# Reading a minibinder interface, one side chain at a time

The target is a DNA transformation protein from Eubacterium, or possibly one domain of it: MNELDQIKELHDMLNIGLGFEKDLKKVGINTPDELRKVGSKEAFLRLKRGGVQNLNLNKLAALEGAIRNVKKYALDESTREDMEEFYMTYEL

The starting design is an 80-residue minibinder: HLGPGERRALESRRKELRRILVDQRLTLEDLHSFIKQQEAAGKAGSRAGVRAQQAFDDLSAKHAVLKAEYRRIKAILKAN

Backbone model:
């Protein structure tokens, strides 16, 4: 069975539960395809600008993992380093 | 041109700085959130609000210095 064919809602994506889906929809990201088009970094910035609480490096990794359809702790080293560098350097 | 020992030392410092910078960002975000909460409650001038703003400014300055060092080390390693 192809699990990607069954991902229709944000909360069906890996790393994204109902609460995170609610936050994403609040900032205008309503579907998995929209999240994939926006990307993890821009989605993270929109969430920060939208006042979402408790956004940290783990949440950034959760977004990237969801887009790549992997668990956030299974991101490869180069992707993890990219997320860390973005996290320590981003501006609003 | 870097020798092997110099490269290892720079890579070790880069990894240490990355960990420090991530931790500092987490602290800065906590301070920012508290400062915003104090502003919304009309308490920006409170003792706690003033202390939080000072801590944020101090840590921001340290963070900027270490980011510059991190970027310098990355550039050296990439060029060699």
């Amino acid at each position: 069975m192809n699990e990607l064919d069954q991902i229709k809602e944000l909360h069906d994506m890996l790393n994204i539960g109902l609460g995170f889906e609610k936050d994403l929809k609040k900032v205008g990201i309503n579907t998995p395809d929209e999240l994939r088009k926006v990307g993890s970094k821009e989605a993270f910035l929109r969430l920060k600008r939208g006042g979402v609480q408790n956004l940290n490096l783990n949440k950034l990794a959760a977004l990237e993992g969801a887009i790549r359809n992997v668990k956030k702790y299974a991101l490869d080293e180069s992707t993890r380093e990219d997320m860390e560098e973005f996290y320590m350097t981003y501006e609003l | 041109h870097l020798g092997p020992g110099e490269r290892r030392a720079l890579e070790s410092r880069r990894k240490e700085l990355r960990r420090i910078l991530v931790d500092q960002r987490l602290t800065l975000e906590d301070l920012h959130s508290f400062i915003k909460q104090q502003e919304a409650a009309g308490k920006a001038g409170s003792r706690a609000g003033v202390r939080a703003q000072q801590a944020f400014d101090d840590l921001s300055a340290k963070h900027a210095v270490l980011k510059a060092e991190y970027r310098r080390i990355k550039a050296i390693l990439k060029a060699n």

The site on the target includes K48, L57, E81, E84, E85, Y87, M88 and T89 in helices, and Q53, Y90 and L92 in loops. All structures and binding effects described here are computed predictions, with no experimental measurement behind them.

Each mutant carries one substitution in the binder and is compared with the incumbent, the best design so far.

## Along the binder's two helices

What does K74N do on helix 2? The starting design has no reliable placement on the target, so the lysine has no assignable partners.

Prediction: Affinity is about level, and the starting design stays. The mutant's placement is equally uncertain.

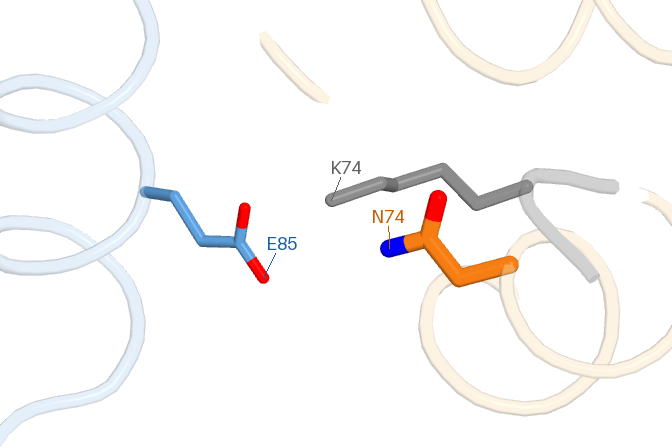
K74N is shown with target E85, with the old side chain gray, the new one orange and the target's residues blue. Here and below, any dashes link polar atoms that lie close in one sampled model; the text follows the consensus of the predictions, so the two can differ.

What about Y70N, which trades a helix 2 ring of unknown contacts for a small amide?

Prediction: The mutant scores below the incumbent. Losing aromatic surface may matter, but neither design has a dependable pose to show why.

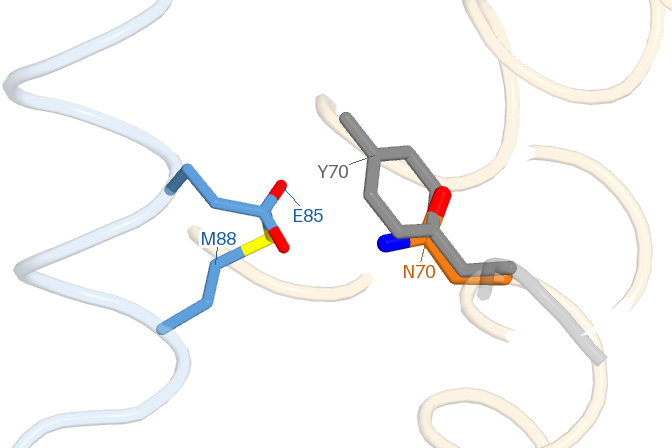
Y70N appears with target E85 and M88.

On helix 1, E29 also lacks defined partners. How does reversing its charge with E29K fare?

Prediction: Affinity is lower. The binding geometry remains unresolved, so contacts cannot explain the drop.

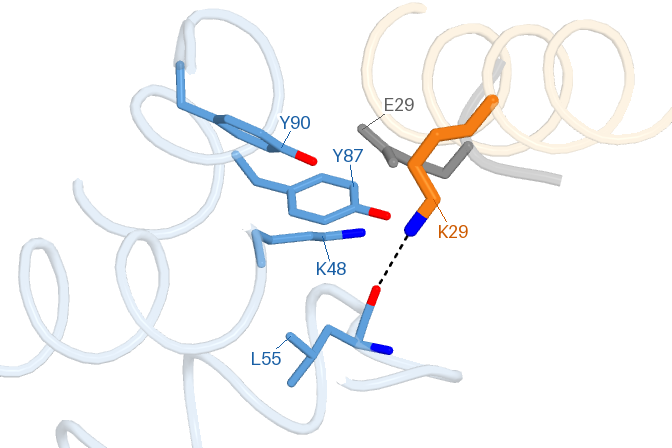
E29K is drawn with target K48, L55, Y87 and Y90.

Does S33T, adding a methyl group to a helix 1 serine with no established contacts, make a difference?

Prediction: The two designs score alike, and the serine stays. Neither settles convincingly on the target.

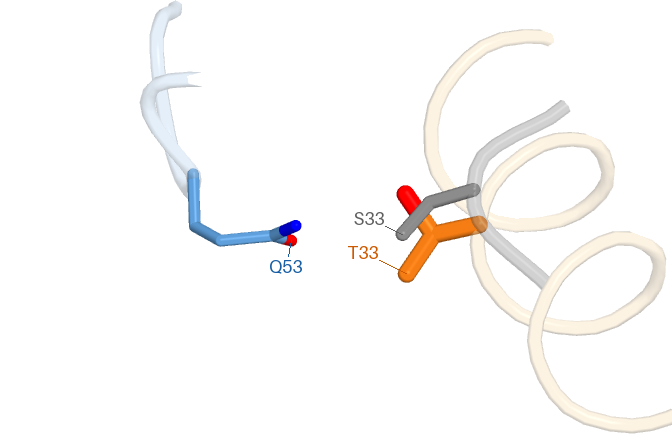
S33T is shown with target Q53.

What if E29, its partners still undefined, loses its charge through E29V?

Prediction: This mutant scores above the starting design and becomes the incumbent. It adopts a credible pose, with V29 just grazing target Y87, Y90 and L92. Since valine outperforms both glutamate and lysine, the benefit may come from removing charge beside these largely nonpolar residues.

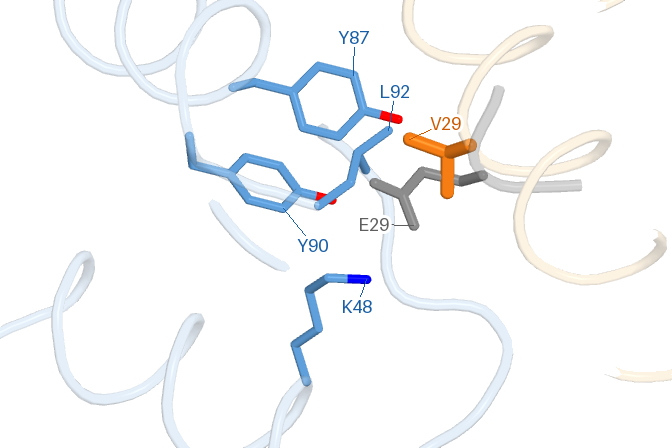
E29V appears with target K48, Y87, Y90 and L92.

## Helix 1 and the target's glutamates

Binder R18 lies against target E81 and E84, forming salt bridges with both. What follows from R18H?

Prediction: Affinity is lower, and the pose becomes uncertain. Histidine is shorter and mostly neutral, so it probably cannot maintain those charge pairs.

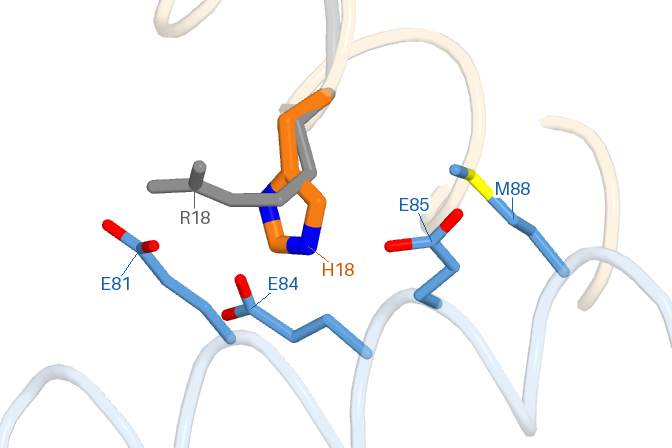
R18H is overlaid on the earlier design's pose, with target E81, E84, E85 and M88.

Binder K15 forms a salt bridge with target E77. How does K15N compare?

Prediction: It roughly ties with the incumbent, which stays. N15 has no lasting target contact, and binder R14 loses its bridge to target E81. Both pairings seem dispensable, perhaps because water competes well for exposed charges.

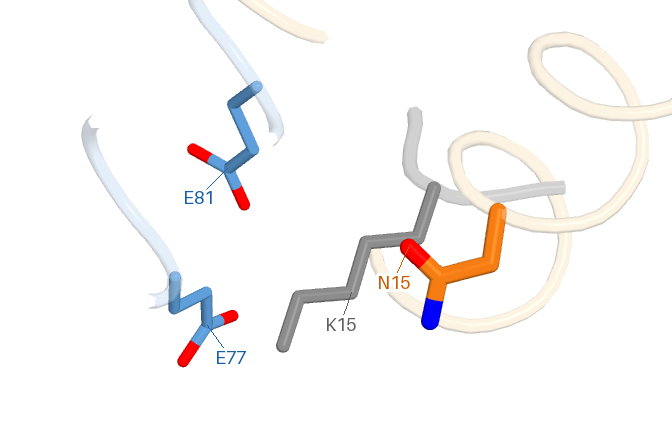
K15N is drawn with target E77 and E81.

## Around target Y87 and M88

Binder R25 hydrogen-bonds to the backbone of target Y87 and Y90, while resting against both residues, M88 and L92. What happens with R25E?

Prediction: The mutant scores far below the incumbent and has no trustworthy pose. Backbone carbonyls need a hydrogen-bond donor, and glutamate likely fails by offering them negatively charged oxygens instead.

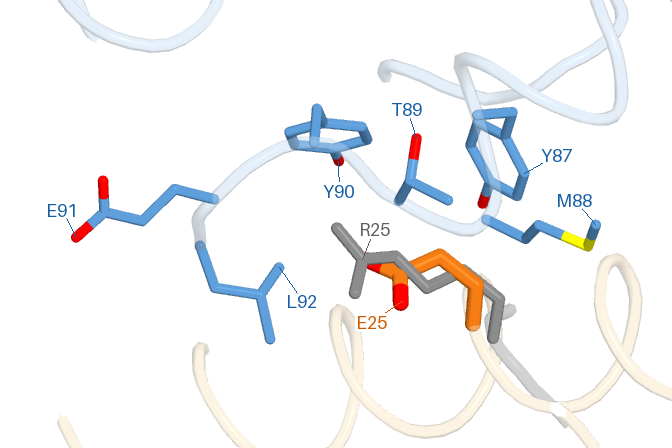
R25E is overlaid on the earlier design's pose, with target Y87, M88, T89, Y90, E91 and L92.

And R25K, which puts an amine in place of the arginine group bonded to that backbone?

Prediction: Affinity is much higher, making this the incumbent. K25 keeps the same hydrogen bonds and neighbors. Elsewhere, binder R18 now meets target M88, binder Y70 meets target E85, and binder H63 replaces K67 in bonding to the target's M88 backbone. The slimmer lysine may let both helices seat more closely.

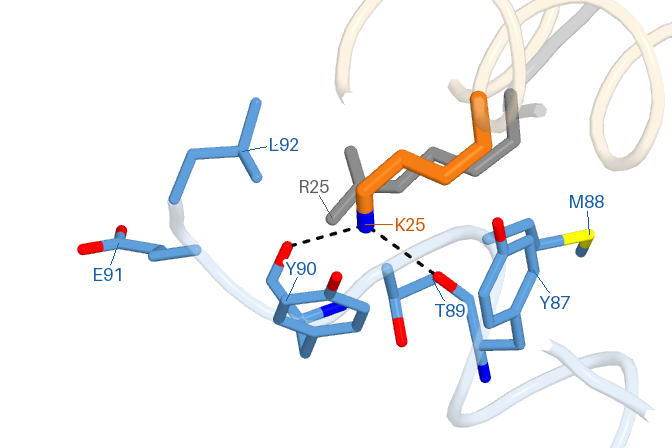
R25K is shown with target Y87, M88, T89, Y90, E91 and L92.

Binder V22, on helix 1, nestles against target E84 and Y87. What does the large ring of V22W do here?

Prediction: Affinity is far lower. W22 touches target L57 and Y87 but leaves E84, while binder R18 loses its bridge to target E81 and its close fit against E81 and E84. The bulk probably displaces this part of the helix.

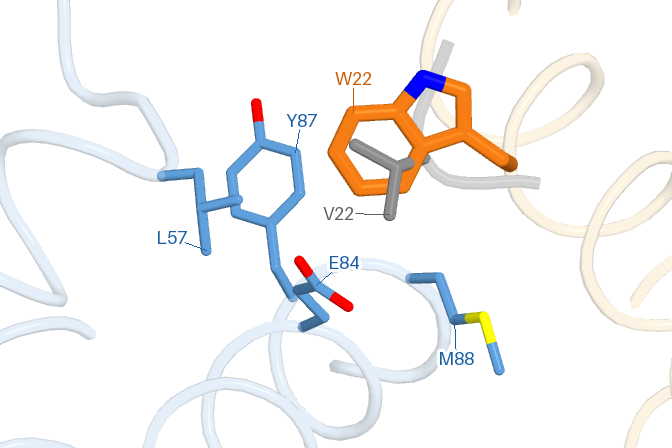
V22W appears with target L57, E84, Y87 and M88.

How about V22I, adding just one carbon to the valine beside target E84 and Y87?

Prediction: It scores below the incumbent. I22 keeps both neighbors and also reaches target L57 and M88, so the contacts alone do not explain the decline. The space may simply fit valine better.

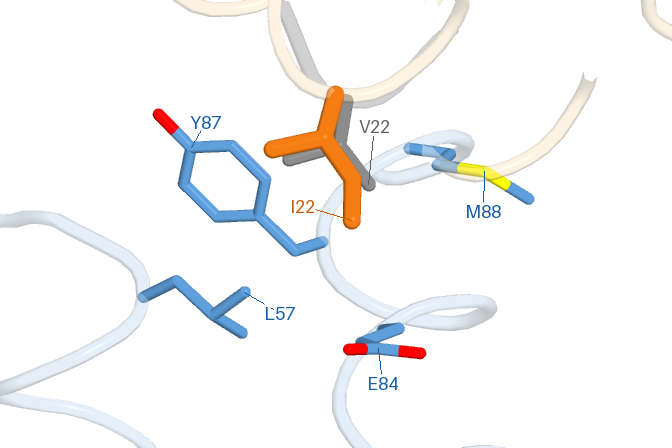
V22I is drawn with target L57, E84, Y87 and M88.

On helix 2, binder R71 has no persistent contact with the target. Does R71F change anything?

Prediction: Affinity is higher, and the substitution is carried forward. F71 lies against target M88 and T89, plausibly burying nonpolar surface that the flexible, charged arginine leaves uncovered.

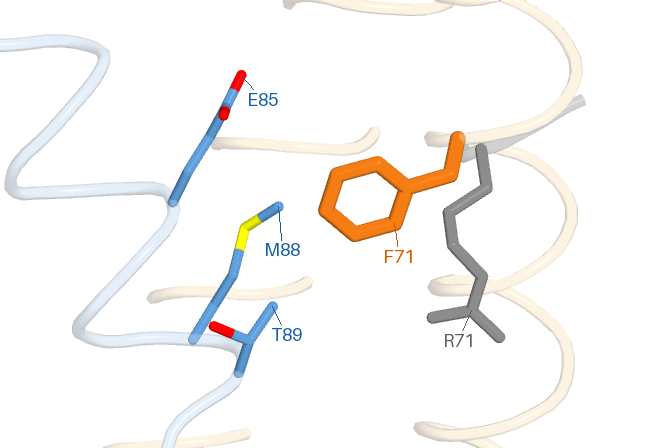
R71F is shown with target E85, M88 and T89.

Binder L21 touches target M88 from helix 1. Where does L21Y rank?

Prediction: It falls far below the incumbent. Y21 still touches target M88, and binder K25 gains a hydrogen bond to that residue's backbone but stops nestling against it. Binder V22 and K67 lose contact with target E84 and T89, respectively. The larger ring appears to disturb the surrounding fit.

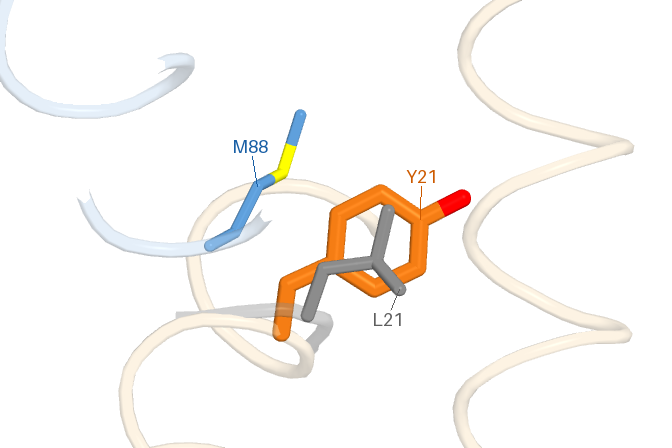
L21Y appears with target M88.

## Across the site, from target E81 to L92

Binder R18 now contacts target E81, E84 and M88, with salt bridges to both glutamates. What is the effect of R18K?

Prediction: Affinity is essentially unchanged, and arginine stays. K18 preserves both bridges, though it lies snugly only against target E84. A positive charge with enough reach seems to be the main requirement.

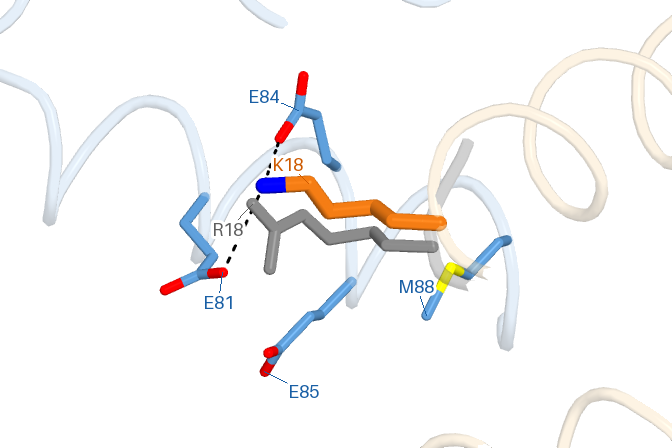
R18K is drawn with target E81, E84, E85 and M88.

Binder H63, on helix 2, hydrogen-bonds to the backbone of target M88. How does H63R do?

Prediction: The mutant scores level with the incumbent and is not kept. R63 makes the same bond. Binder L28 gains contact with target L92, perhaps offsetting the contacts that binder V22, K67 and F71 lose with target E84, T89 and M88, respectively.

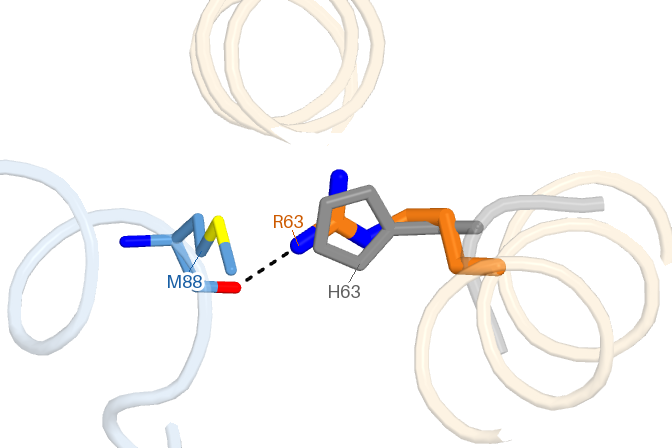
H63R is shown with target M88.

Binder H32, on helix 1, leans on target L92. What comes of making it acidic with H32E?

Prediction: Affinity hardly moves, so histidine remains. E32 still touches target L92 and adds a salt bridge to target K48. The cost of stripping water from those charges may cancel their attraction.

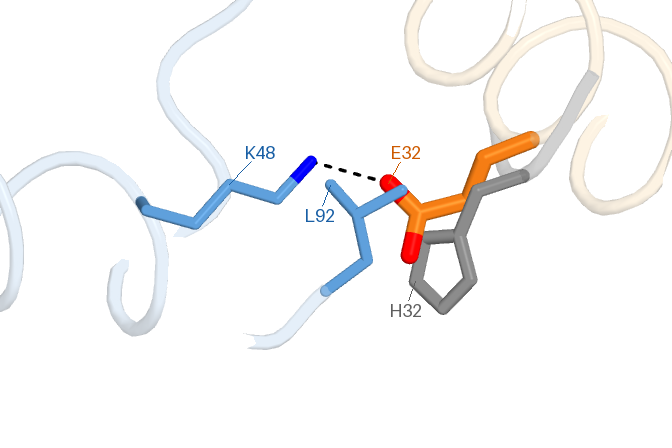
H32E appears with target K48 and L92.

Back at the valine touching target E84 and Y87, what does the positive charge of V22R bring?

Prediction: Affinity is lower. R22 forms a salt bridge with target E84 but gives up valine's close contacts, and binder R18 loses its bridge to target E81 and its snug fit against both glutamates. Binder R18 and K67 gain backbone hydrogen bonds to target E81 and T89, and binder V29 meets target L92, without making up the difference. Once again, a larger residue seems to fit poorly.

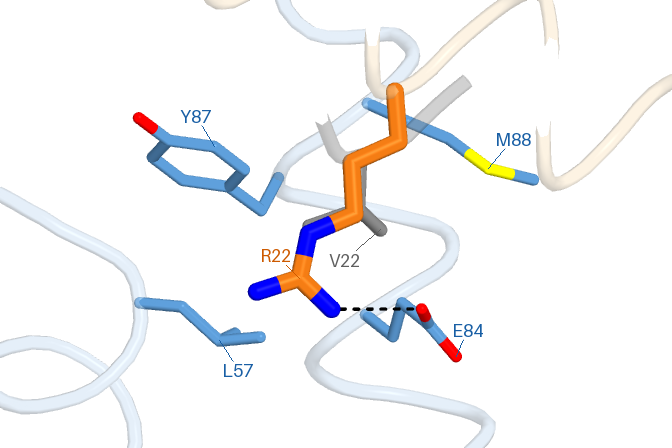
V22R is drawn with target L57, E84, Y87 and M88.

Binder K25 bonds to the backbone of target Y87 and Y90 and sits among those residues, M88 and L92. How does the nonpolar substitution K25L fare?

Prediction: It scores far below the incumbent, and no reliable pose remains. Leucine, like glutamate, has no side-chain donor, which suggests that a positively charged hydrogen-bonding tip is central here.

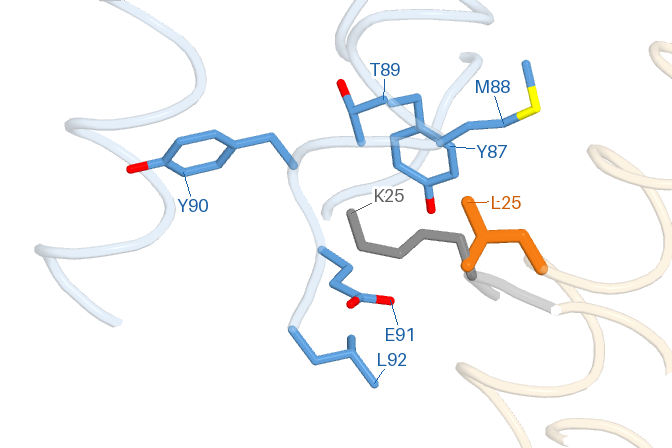
K25L is overlaid on the earlier design's pose, with target Y87, M88, T89, Y90, E91 and L92.

What happens when R18Y replaces the arginine that pairs with target E81 and E84 and touches M88?

Prediction: Affinity is much lower. Y18 touches and hydrogen-bonds to target E84, but both salt bridges disappear. Binder V22 and K25 lose contact with target E84 and L92, respectively, and binder H63 loses its backbone bond. As with histidine, the missing charge is a likely cause.

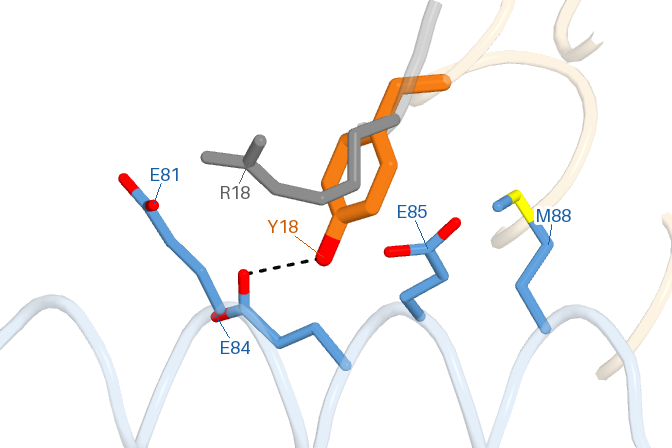
R18Y is shown with target E81, E84, E85 and M88.

## What the target wants from a binder

The best design overall carries E29V, R25K and R71F. Its predicted affinity is far higher than the starting design's, and its interface is modelled with confidence.

Its sequence is: HLGPGERRALESRRKELRRILVDQKLTLVDLHSFIKQQEAAGKAGSRAGVRAQQAFDDLSAKHAVLKAEYFRIKAILKAN

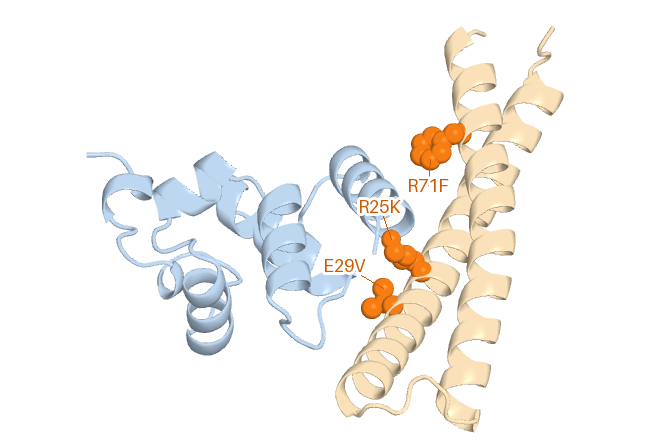
The whole final complex shows the target in pale blue and the binder in pale orange, with side chains that differ from the start as orange spheres.

The predictions favor two positive anchors on binder helix 1. Position 25 donates hydrogen bonds to the backbone of target Y87 and Y90, with lysine strongly preferred over arginine. Position 18 pairs with target E81 and E84, and either arginine or lysine serves.

Around them, the favored binder residues are leucine at 21, compact valine at 22, uncharged valine at 29, and phenylalanine at 71 to cover target M88 and T89. Binder Y70, which hydrogen-bonds to target E85 and touches target M88 in the final model, also looks worth keeping, although its only test comes in a design without a reliable pose.

The predictions disfavor neutral or acidic residues at binder position 25, rings at 18, extra bulk at 21 or 22, and charge at 29. Salt bridges from binder positions 15 and 32 make little difference to predicted affinity, so the fit around target Y87 and M88 deserves attention first.